# Side-chain changes in a nanobody designed against a DNA mismatch repair protein

The target is a DNA mismatch repair protein from Microbacteriaceae, or possibly one domain of it, with the sequence: MSAIATNATRTREPFPDVVPGLQISPAAPGLWRVTRPQGAVLGHIEQRGVGAELRFGAKRLVAGGIRSIELGEFWSSRDAAEVFR

The binder is a nanobody of 122 residues, which starts as: QVQLVESGGGLVQAGASLRLSCAASGSILSSGSYLLGWYRQAPGKQRELVAAIFGRNGRTNYADSVKGRFTISRDRAKNMVYLQMNSLKPEDTAVYYCNFVKVSDDDAIVSWGQGTQVTVSS

Modelled complex:
Amino acid sequence: MSAIATNATRTREPFPDVVPGLQISPAAPGLWRVTRPQGAVLGHIEQRGVGAELRFGAKRLVAGGIRSIELGEFWSSRDAAEVFR
Amino acid sequence: QVQLVESGGGLVQAGASLRLSCAASGSILSSGSYLLGWYRQAPGKQRELVAAIFGRNGRTNYADSVKGRFTISRDRAKNMVYLQMNSLKPEDTAVYYCNFVKVSDDDAIVSWGQGTQVTVSS
């Protein structure tokens, strides 16, 4: 998946939180891939907006990766990851 | 399939309180991993997250514009989700939507209510 940047700052950084039961790794600037410890890809978290408008969107991959479903948009990276648990 | 029906909206003066309710079908609140949320959409604007509560741990999250004024809660026995809105301002005027999300290894369920109008006059 190509990076989709929706903000002025495009960085490829480690996900700022450790969330039990998930592995979350950078896929592109402002985009993280969410997997289980055994490697199953659950979906992605993407950075949206900048500064005080910064939010994190979560999308679930379904149908073998053919479709994605918007799970929500959150004010913190931790909450965006928690929806996958 | 989950059905959500909101109620409790209305027209109020600035500074007033309202409590929104969302009735959920089935026993969706008895299982552990889900997200319940309230979103709102003002005319000409995109729908935005107002408040969320996670089923697993009860963690809550709020938009900065409503922190300290709004409280999300749930009643598992009644399959109800609530949004207590205090100190209402004209900028809180919007249609408010209840939202349910549940993710499993193979699927995701995302449901929305039809919305309830909240109008706050100055």
């Amino acid at each position: 998946m190509s990076a989709i940047a929706t903000n002025a700052t495009r960085t490829r950084e480690p996900f700022p939180d450790v969330v039990p039961g998930l592995q979350i790794s950078p896929a592109a600037p402002g985009l993280w891939r969410v997997t289980r410890p055994q490697g199953a890809v659950l979906g992605h978290i993407e950075q949206r907006g900048v500064g005080a408008e910064l939010r994190f969107g979560a999308k679930r991959l379904v149908a073998g990766g053919i479709r994605s479903i918007e799970l929500g948009e959150f004010w913190s990276s931790r909450d965006a990851a928690e929806v996958f648990r | 399939q989950v059905q959500l029906v909101e109620s409790g909206g209305g027209l109020v003066q600035a500074g007033a309180s309202l409590r929104l309710s969302c009735a959920a079908s089935g026993s969706i609140l008895s299982s552990g991993s889900y997200l319940l949320g309230w979103y709102r959409q003002a005319p000409g604007k995109q729908r935005e997250l107002v408040a969320a509560i996670f089923g697993r741990n009860g963690r809550t999250n709020y938009a900065d514009s409503v922190k300290g004024r709004f409280t999300i809660s749930r009643d598992r026995a009644k399959n109800m989700v609530y949004l207590q809105m205090n100190s209402l301002k004209p900028e809180d005027t919007a249609v408010y939507y209840c939202n349910f999300v549940k993710v499993s290894d193979d699927d995701a369920i995302v449901s929305w209510g039809q919305g309830t109008q909240v109008t706050v006059s100055s």

Residues are numbered sequentially along each chain, without an antibody numbering scheme. The target site comprises strand residues (Leu42, Arg60 and Ile69 to Phe74), helical residues (Arg78, Asp79 and Glu82 to Phe84) and loop residues (Arg36, Ala40, Trp75 and Arg85).

Every structure and binding outcome described here comes from computation, and none from measurement. Each round makes a change to the running best and is compared with it. The first running best is the starting design, which has no reliably predicted position on the target.

## 1. I28V

The change shortens binder Ile28, in CDR1, by one carbon; the isoleucine has no assignable contacts. Predicted binding is essentially unchanged, and Ile28 stays. The valine makes no consistent contact with the target, which may explain why its size matters little.

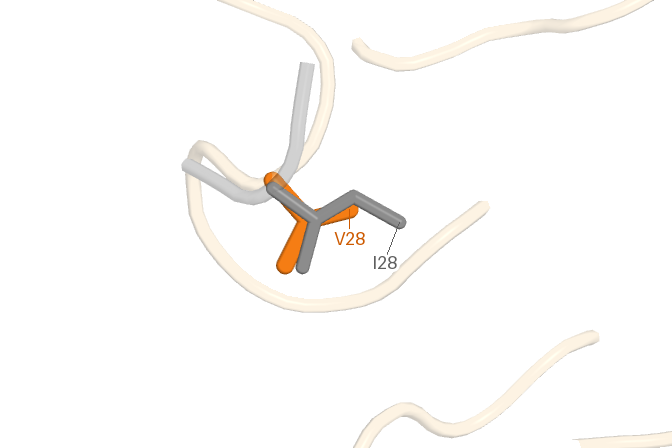
The I28V change, with no target residue near enough to draw; close-ups show the old side chain in gray, the new one in orange and target residues in blue. Here and below, any dashes link polar atoms that lie close in one sampled model; the text follows the consensus of the predictions, so the two can differ.

## 2. S104D

Binder Ser104, a CDR3 residue with no established partner, becomes a negatively charged aspartate. The variant ranks about the same and is set aside. Its placement remains uncertain, so the charge cannot be linked to any target residue.

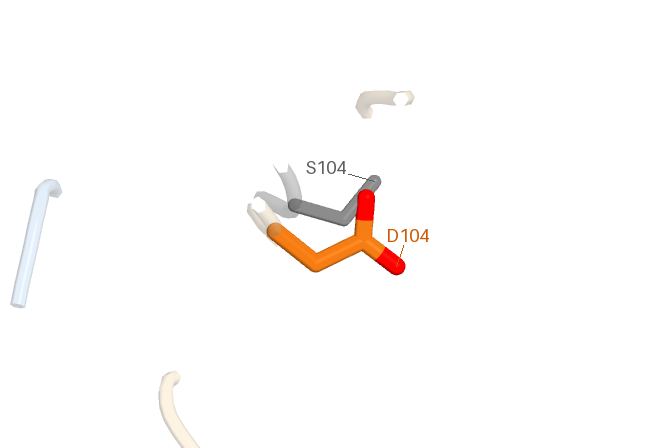
The S104D change, with no target residue close enough to be drawn.

## 3. D106Y

Further along CDR3, an aromatic tyrosine replaces binder Asp106, whose contacts are likewise unknown. Predicted affinity holds roughly level, and the aspartate is retained. Trading a charge for a ring here does not give the nanobody a definite position.

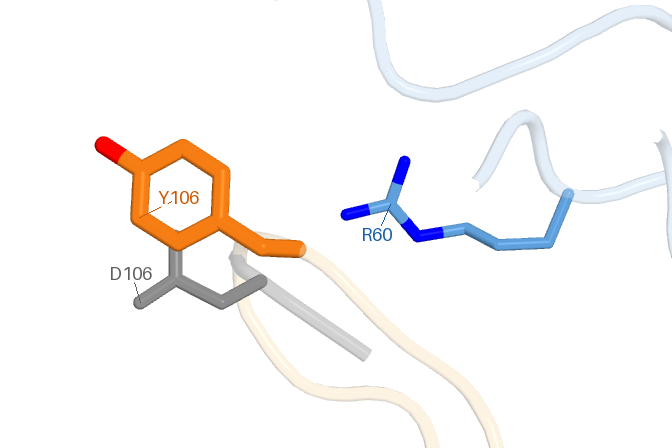
The D106Y change, shown with target Arg60.

## 4. L35I

Binder Leu35, in CDR1 and also without known contacts, becomes isoleucine, which has the same volume but branches nearer the backbone. Predicted binding is about the same, so the running best stands. The complex is still unresolved, and rearranging the same bulk appears to accomplish little.

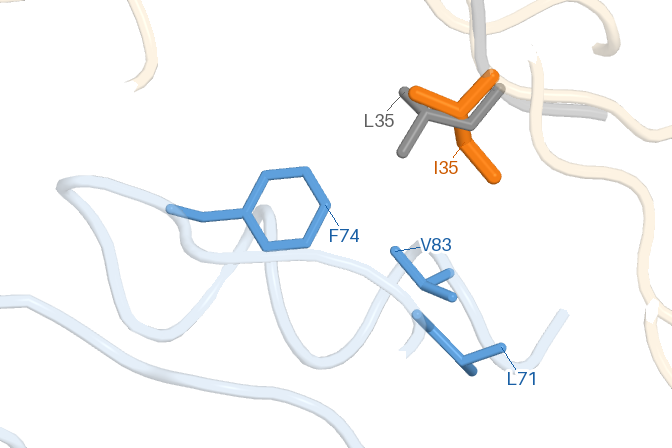
The L35I change, shown with target Leu71, Phe74 and Val83.

## 5. V103F

A phenylalanine ring takes the place of binder Val103, in CDR3, for which no partner can yet be named. The change is predicted to impair binding and is dropped. The ring may be too bulky, although there is no dependable model of the complex to confirm this.

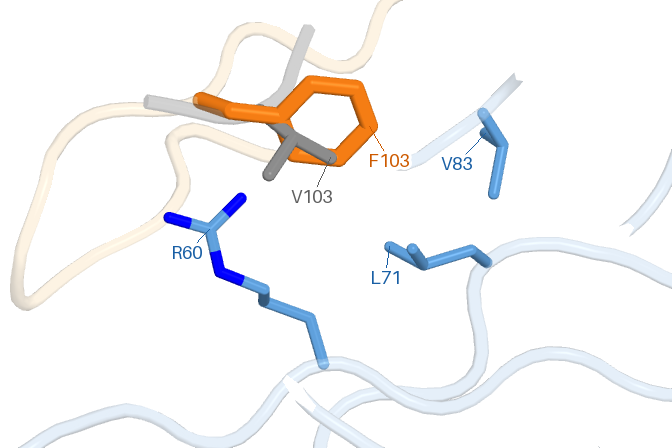
The V103F change, shown with target Arg60, Leu71 and Val83.

## 6. V101F

The same substitution is made at binder Val101, another CDR3 residue with undefined contacts. This variant ranks worse, and the valine remains. The binding geometry is again uncertain, so crowding by the larger side chain is only a possibility.

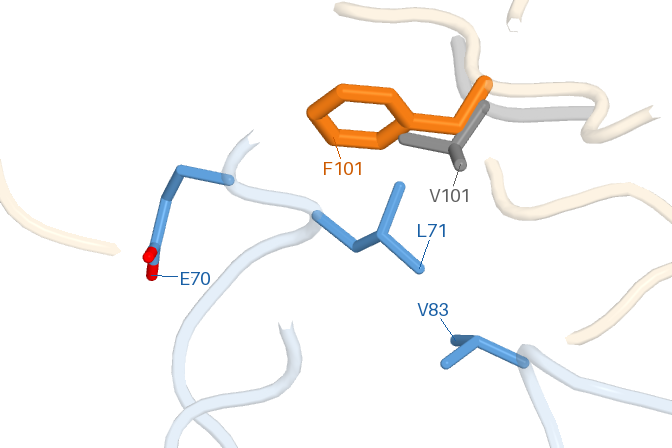
The V101F change, shown with target Glu70, Leu71 and Val83.

## 7. V103I

Binder Val103, still without an identified partner, gains one carbon as isoleucine. Predicted binding is largely unaffected, and the change is not kept. No clear arrangement emerges, but comparison with round 5 suggests that this position tolerates a small enlargement better than a ring.

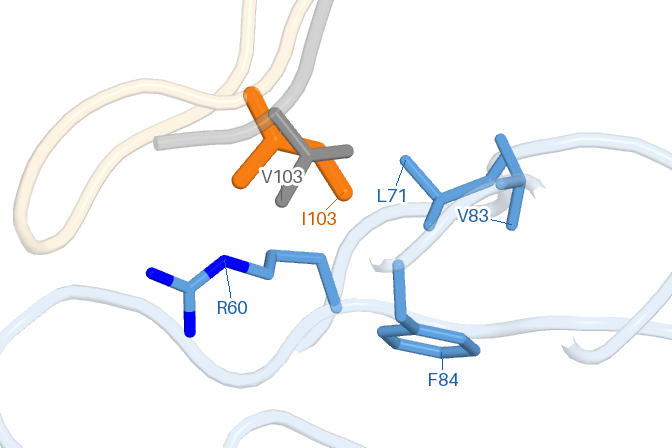
The V103I change, shown with target Arg60, Leu71, Val83 and Phe84.

## 8. L35A

Binder Leu35, whose contacts remain undefined, is cut back to the methyl group of alanine. Predicted binding is improved, and this variant becomes the running best.

The nanobody now has an interpretable position on the target, although Ala35 itself makes no persistent contact. Since the equally large isoleucine had little effect, a plausible inference is that bulk at position 35 obstructs the approach of other binder residues or distorts the loops that carry them.

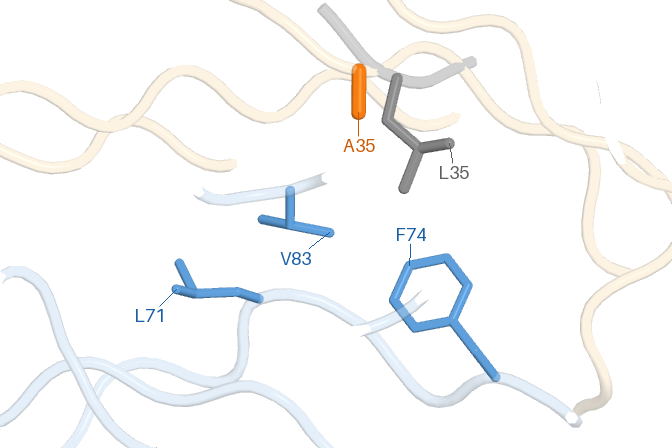
The L35A change, shown with target Leu71, Phe74 and Val83.

## 9. F54H

In the new running best, binder Phe54 of CDR2 rests against Glu82 and Val83 on the target helix. Replacing it with histidine is predicted to weaken binding greatly, and the change is discarded. The variant can no longer be placed reliably. Histidine's smaller, more polar ring is probably a poor substitute against valine and the hydrocarbon part of glutamate.

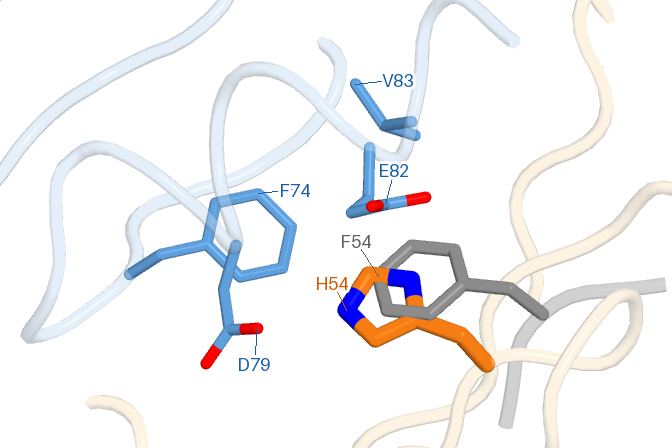
The F54H change, shown with target Phe74, Asp79, Glu82 and Val83.

## 10. F54W

Tryptophan offers a larger ring system where binder Phe54 meets target Glu82 and Val83. Predicted affinity falls steeply, so phenylalanine stays. The model again loses its defined orientation. Aromatic character alone is evidently insufficient, and the fused rings may not fit the space.

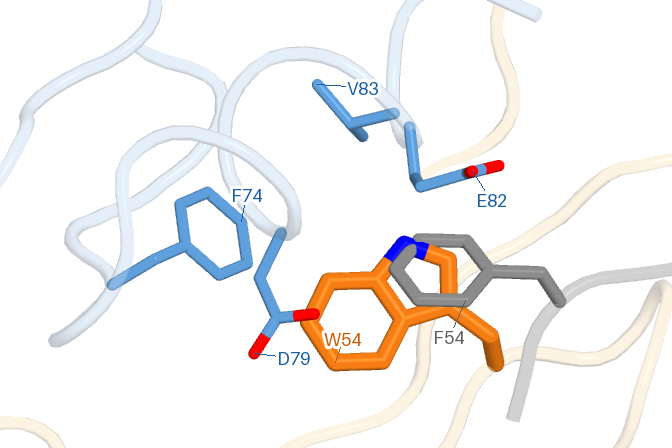
The F54W change, shown with target Phe74, Asp79, Glu82 and Val83.

## 11. V101I

Binder Val101, which now lies against Leu71 on the target strand, is lengthened to isoleucine. Predicted binding is reduced, and the running best is retained. The variant lacks a trustworthy placement. Together with the earlier phenylalanine result, this suggests little spare room at position 101.

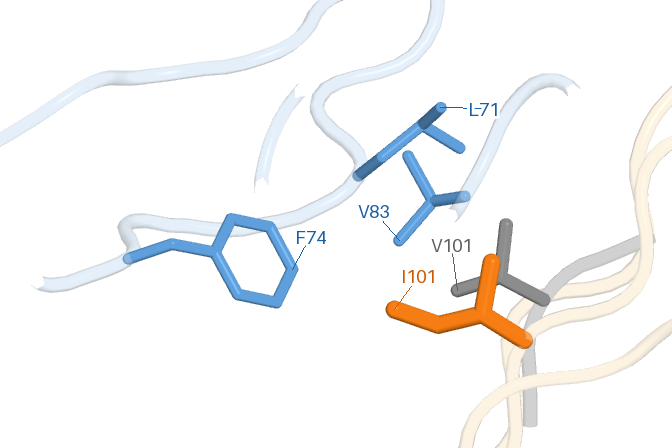
The V101I change, shown with target Leu71, Phe74 and Val83.

## 12. F54S

Serine replaces the ring of binder Phe54, in contact with target Glu82 and Val83, with a small hydroxyl-bearing side chain. The variant ranks far worse and is abandoned. No firm binding geometry survives, probably because serine cannot cover the surface that the ring occupies.

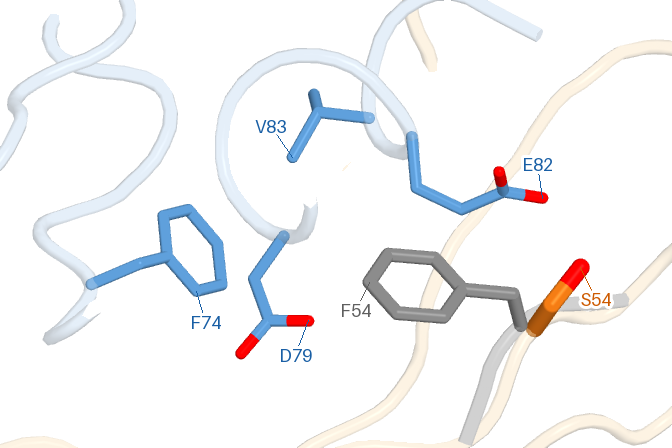
The F54S variant laid onto the earlier design's pose, with target Phe74, Asp79, Glu82 and Val83.

## 13. F54N

Asparagine puts a polar amide where binder Phe54 touches target Glu82 and Val83. Predicted binding is much reduced, and Phe54 is kept. The nanobody's position becomes uncertain once more. An amide could in principle hydrogen-bond to glutamate, but that possibility does not appear to compensate for the lost nonpolar surface.

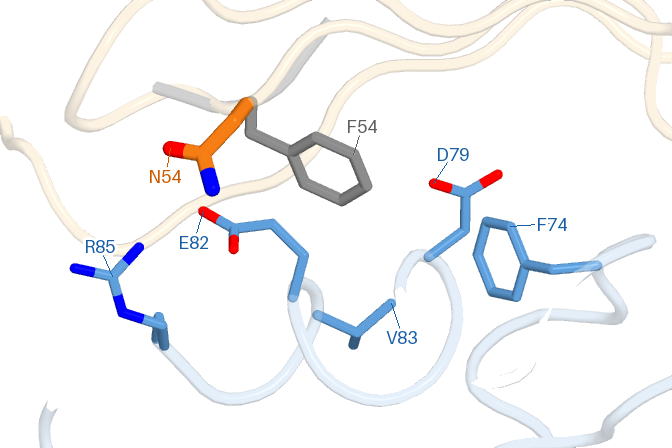
The F54N variant laid onto the earlier design's pose, with target Phe74, Asp79, Glu82, Val83 and Arg85.

## 14. S33G

Binder Ser33, in CDR1, forms a hydrogen bond to the backbone of target Arg85, the last residue of that chain. The change to glycine removes its side chain. Predicted affinity rises sharply, and S33G joins L35A in the running best.

Gly33 only grazes Arg85, but binder Arg56 now hydrogen-bonds to that residue's backbone. Binder Asn61 also gains packing against target Trp75 and loses its packing against Asp79. Glycine's small size and backbone freedom may let the loops settle more favorably, so that giving up a hydrogen bond benefits the wider interface.

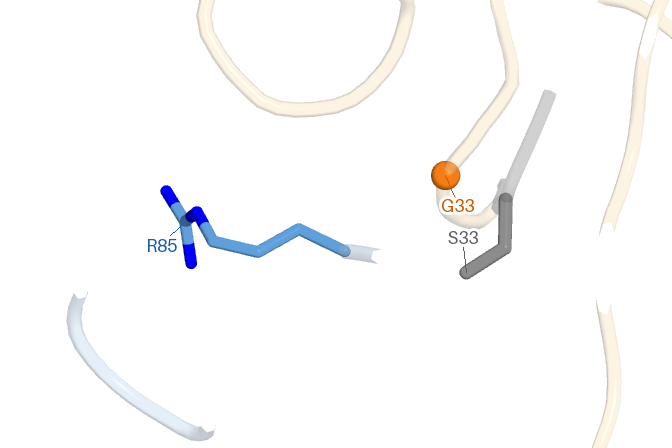
The S33G change, shown with target Arg85.

## 15. F54M

Binder Phe54 now contacts target Phe74, Asp79 and Glu82, and is exchanged for the flexible, nonpolar methionine. The change is predicted to impair binding severely and is not adopted. The complex loses its definition, so hydrophobicity alone also seems insufficient. All the replacements at this position are consistent with a need for a flat, nonpolar ring of phenylalanine's size.

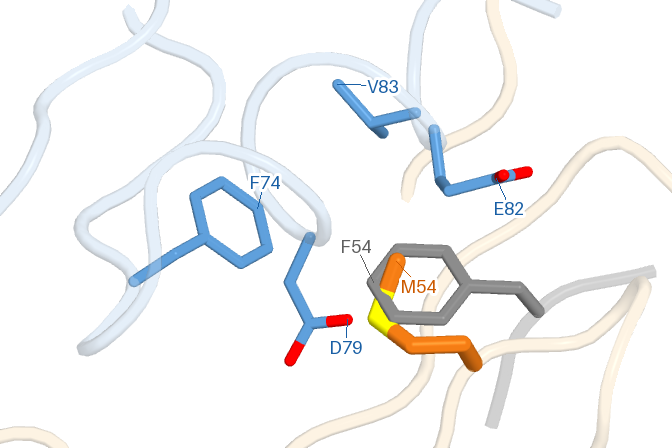
The F54M change, shown with target Phe74, Asp79, Glu82 and Val83.

## 16. N61I

Binder Asn61, in CDR2, sits against target Trp75 and hydrogen-bonds to Asp79. Substituting isoleucine is predicted to strengthen binding, and the change is carried into the running best.

Ile61 gives up the hydrogen bond but fits against Phe74, Trp75 and Asp79. A branched hydrocarbon probably suits the aromatic rings better than an amide does. A close approach between the positive charges of binder Arg59 and target Arg78 also disappears, which may contribute.

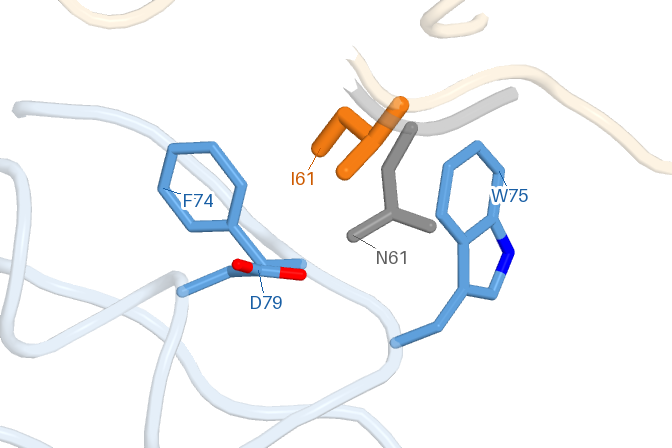
The N61I change, shown with target Phe74, Trp75 and Asp79.

## 17. V101T

Binder Val101, in contact with target Leu71, becomes threonine, which has nearly the same shape but a hydroxyl in place of one methyl. The variant ranks far worse, and the valine is preserved. Thr101 still touches Leu71, so the contacts alone do not explain the loss. The likely cost is burying a polar group against a leucine side chain that cannot hydrogen-bond to it.

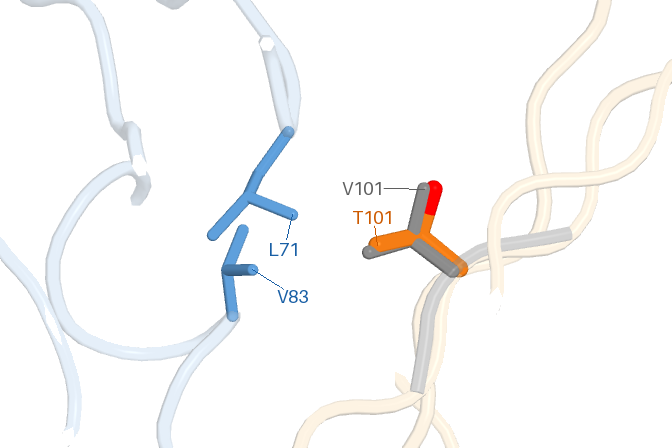
The V101T change, shown with target Leu71 and Val83.

## 18. G33K

Binder Gly33, which only brushes target Arg85, is replaced by a long, positively charged lysine. Predicted affinity falls, and glycine remains in the running best.

Lys33 lies along Arg85 but brings its charge close to target Arg36, and the hydrogen bond from binder Arg56 to the Arg85 backbone is lost. That bond is also absent with Ser33, which suggests that a side chain here interferes with it. Charge repulsion may add to the penalty.

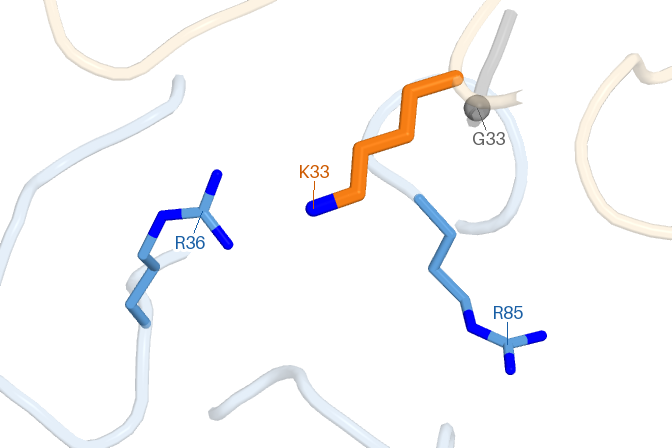
The G33K change, shown with target Arg36 and Arg85.

## The resulting design

The best design overall carries S33G, L35A and N61I. It ranks far better than the start, and its interface is predicted with confidence. Its sequence is: QVQLVESGGGLVQAGASLRLSCAASGSILSSGGYALGWYRQAPGKQRELVAAIFGRNGRTIYADSVKGRFTISRDRAKNMVYLQMNSLKPEDTAVYYCNFVKVSDDDAIVSWGQGTQVTVSS

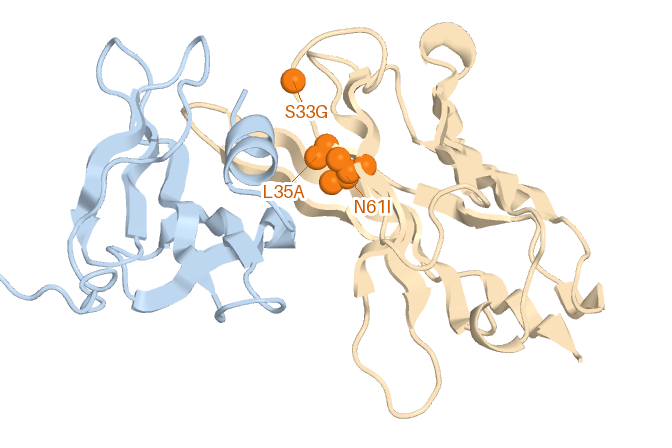
The whole final complex, with the target in pale blue, the binder in pale orange and the side chains that differ from the start as orange spheres.

## What the target asks of a binder

The predictions favor closely fitted nonpolar side chains at the center of the interface. Binder Phe54 covers target Phe74, Asp79 and Glu82, and no tested substitute serves. Ile61 extends this packing to Trp75, which framework residues Leu49 and Ala63 also touch. In CDR3, Val101 meets target Leu71 and seems to need both its small size and its nonpolar character. Val103 meets Leu71 and Phe84, and Val110 meets Ile69.

Polar contacts surround this center in the model, although their individual contributions are not isolated. Binder Arg59 forms a salt bridge with target Asp79, Asn57 hydrogen-bonds to Glu82, and Arg56 bonds to the backbone of Arg85 despite their like charges. Binder Asp105 pairs with target Arg36, while Ser104 and Asp105 make backbone hydrogen bonds with Arg60.

In CDR1, the predictions favor leaving room, with glycine at position 33 and alanine at position 35. They weigh against replacing Phe54, enlarging Val101 or making it polar, and placing a long, positive side chain near target Arg36 and Arg85. More tentatively, since it is tested only before the complex is well defined, they also disfavor an aromatic ring at position 103.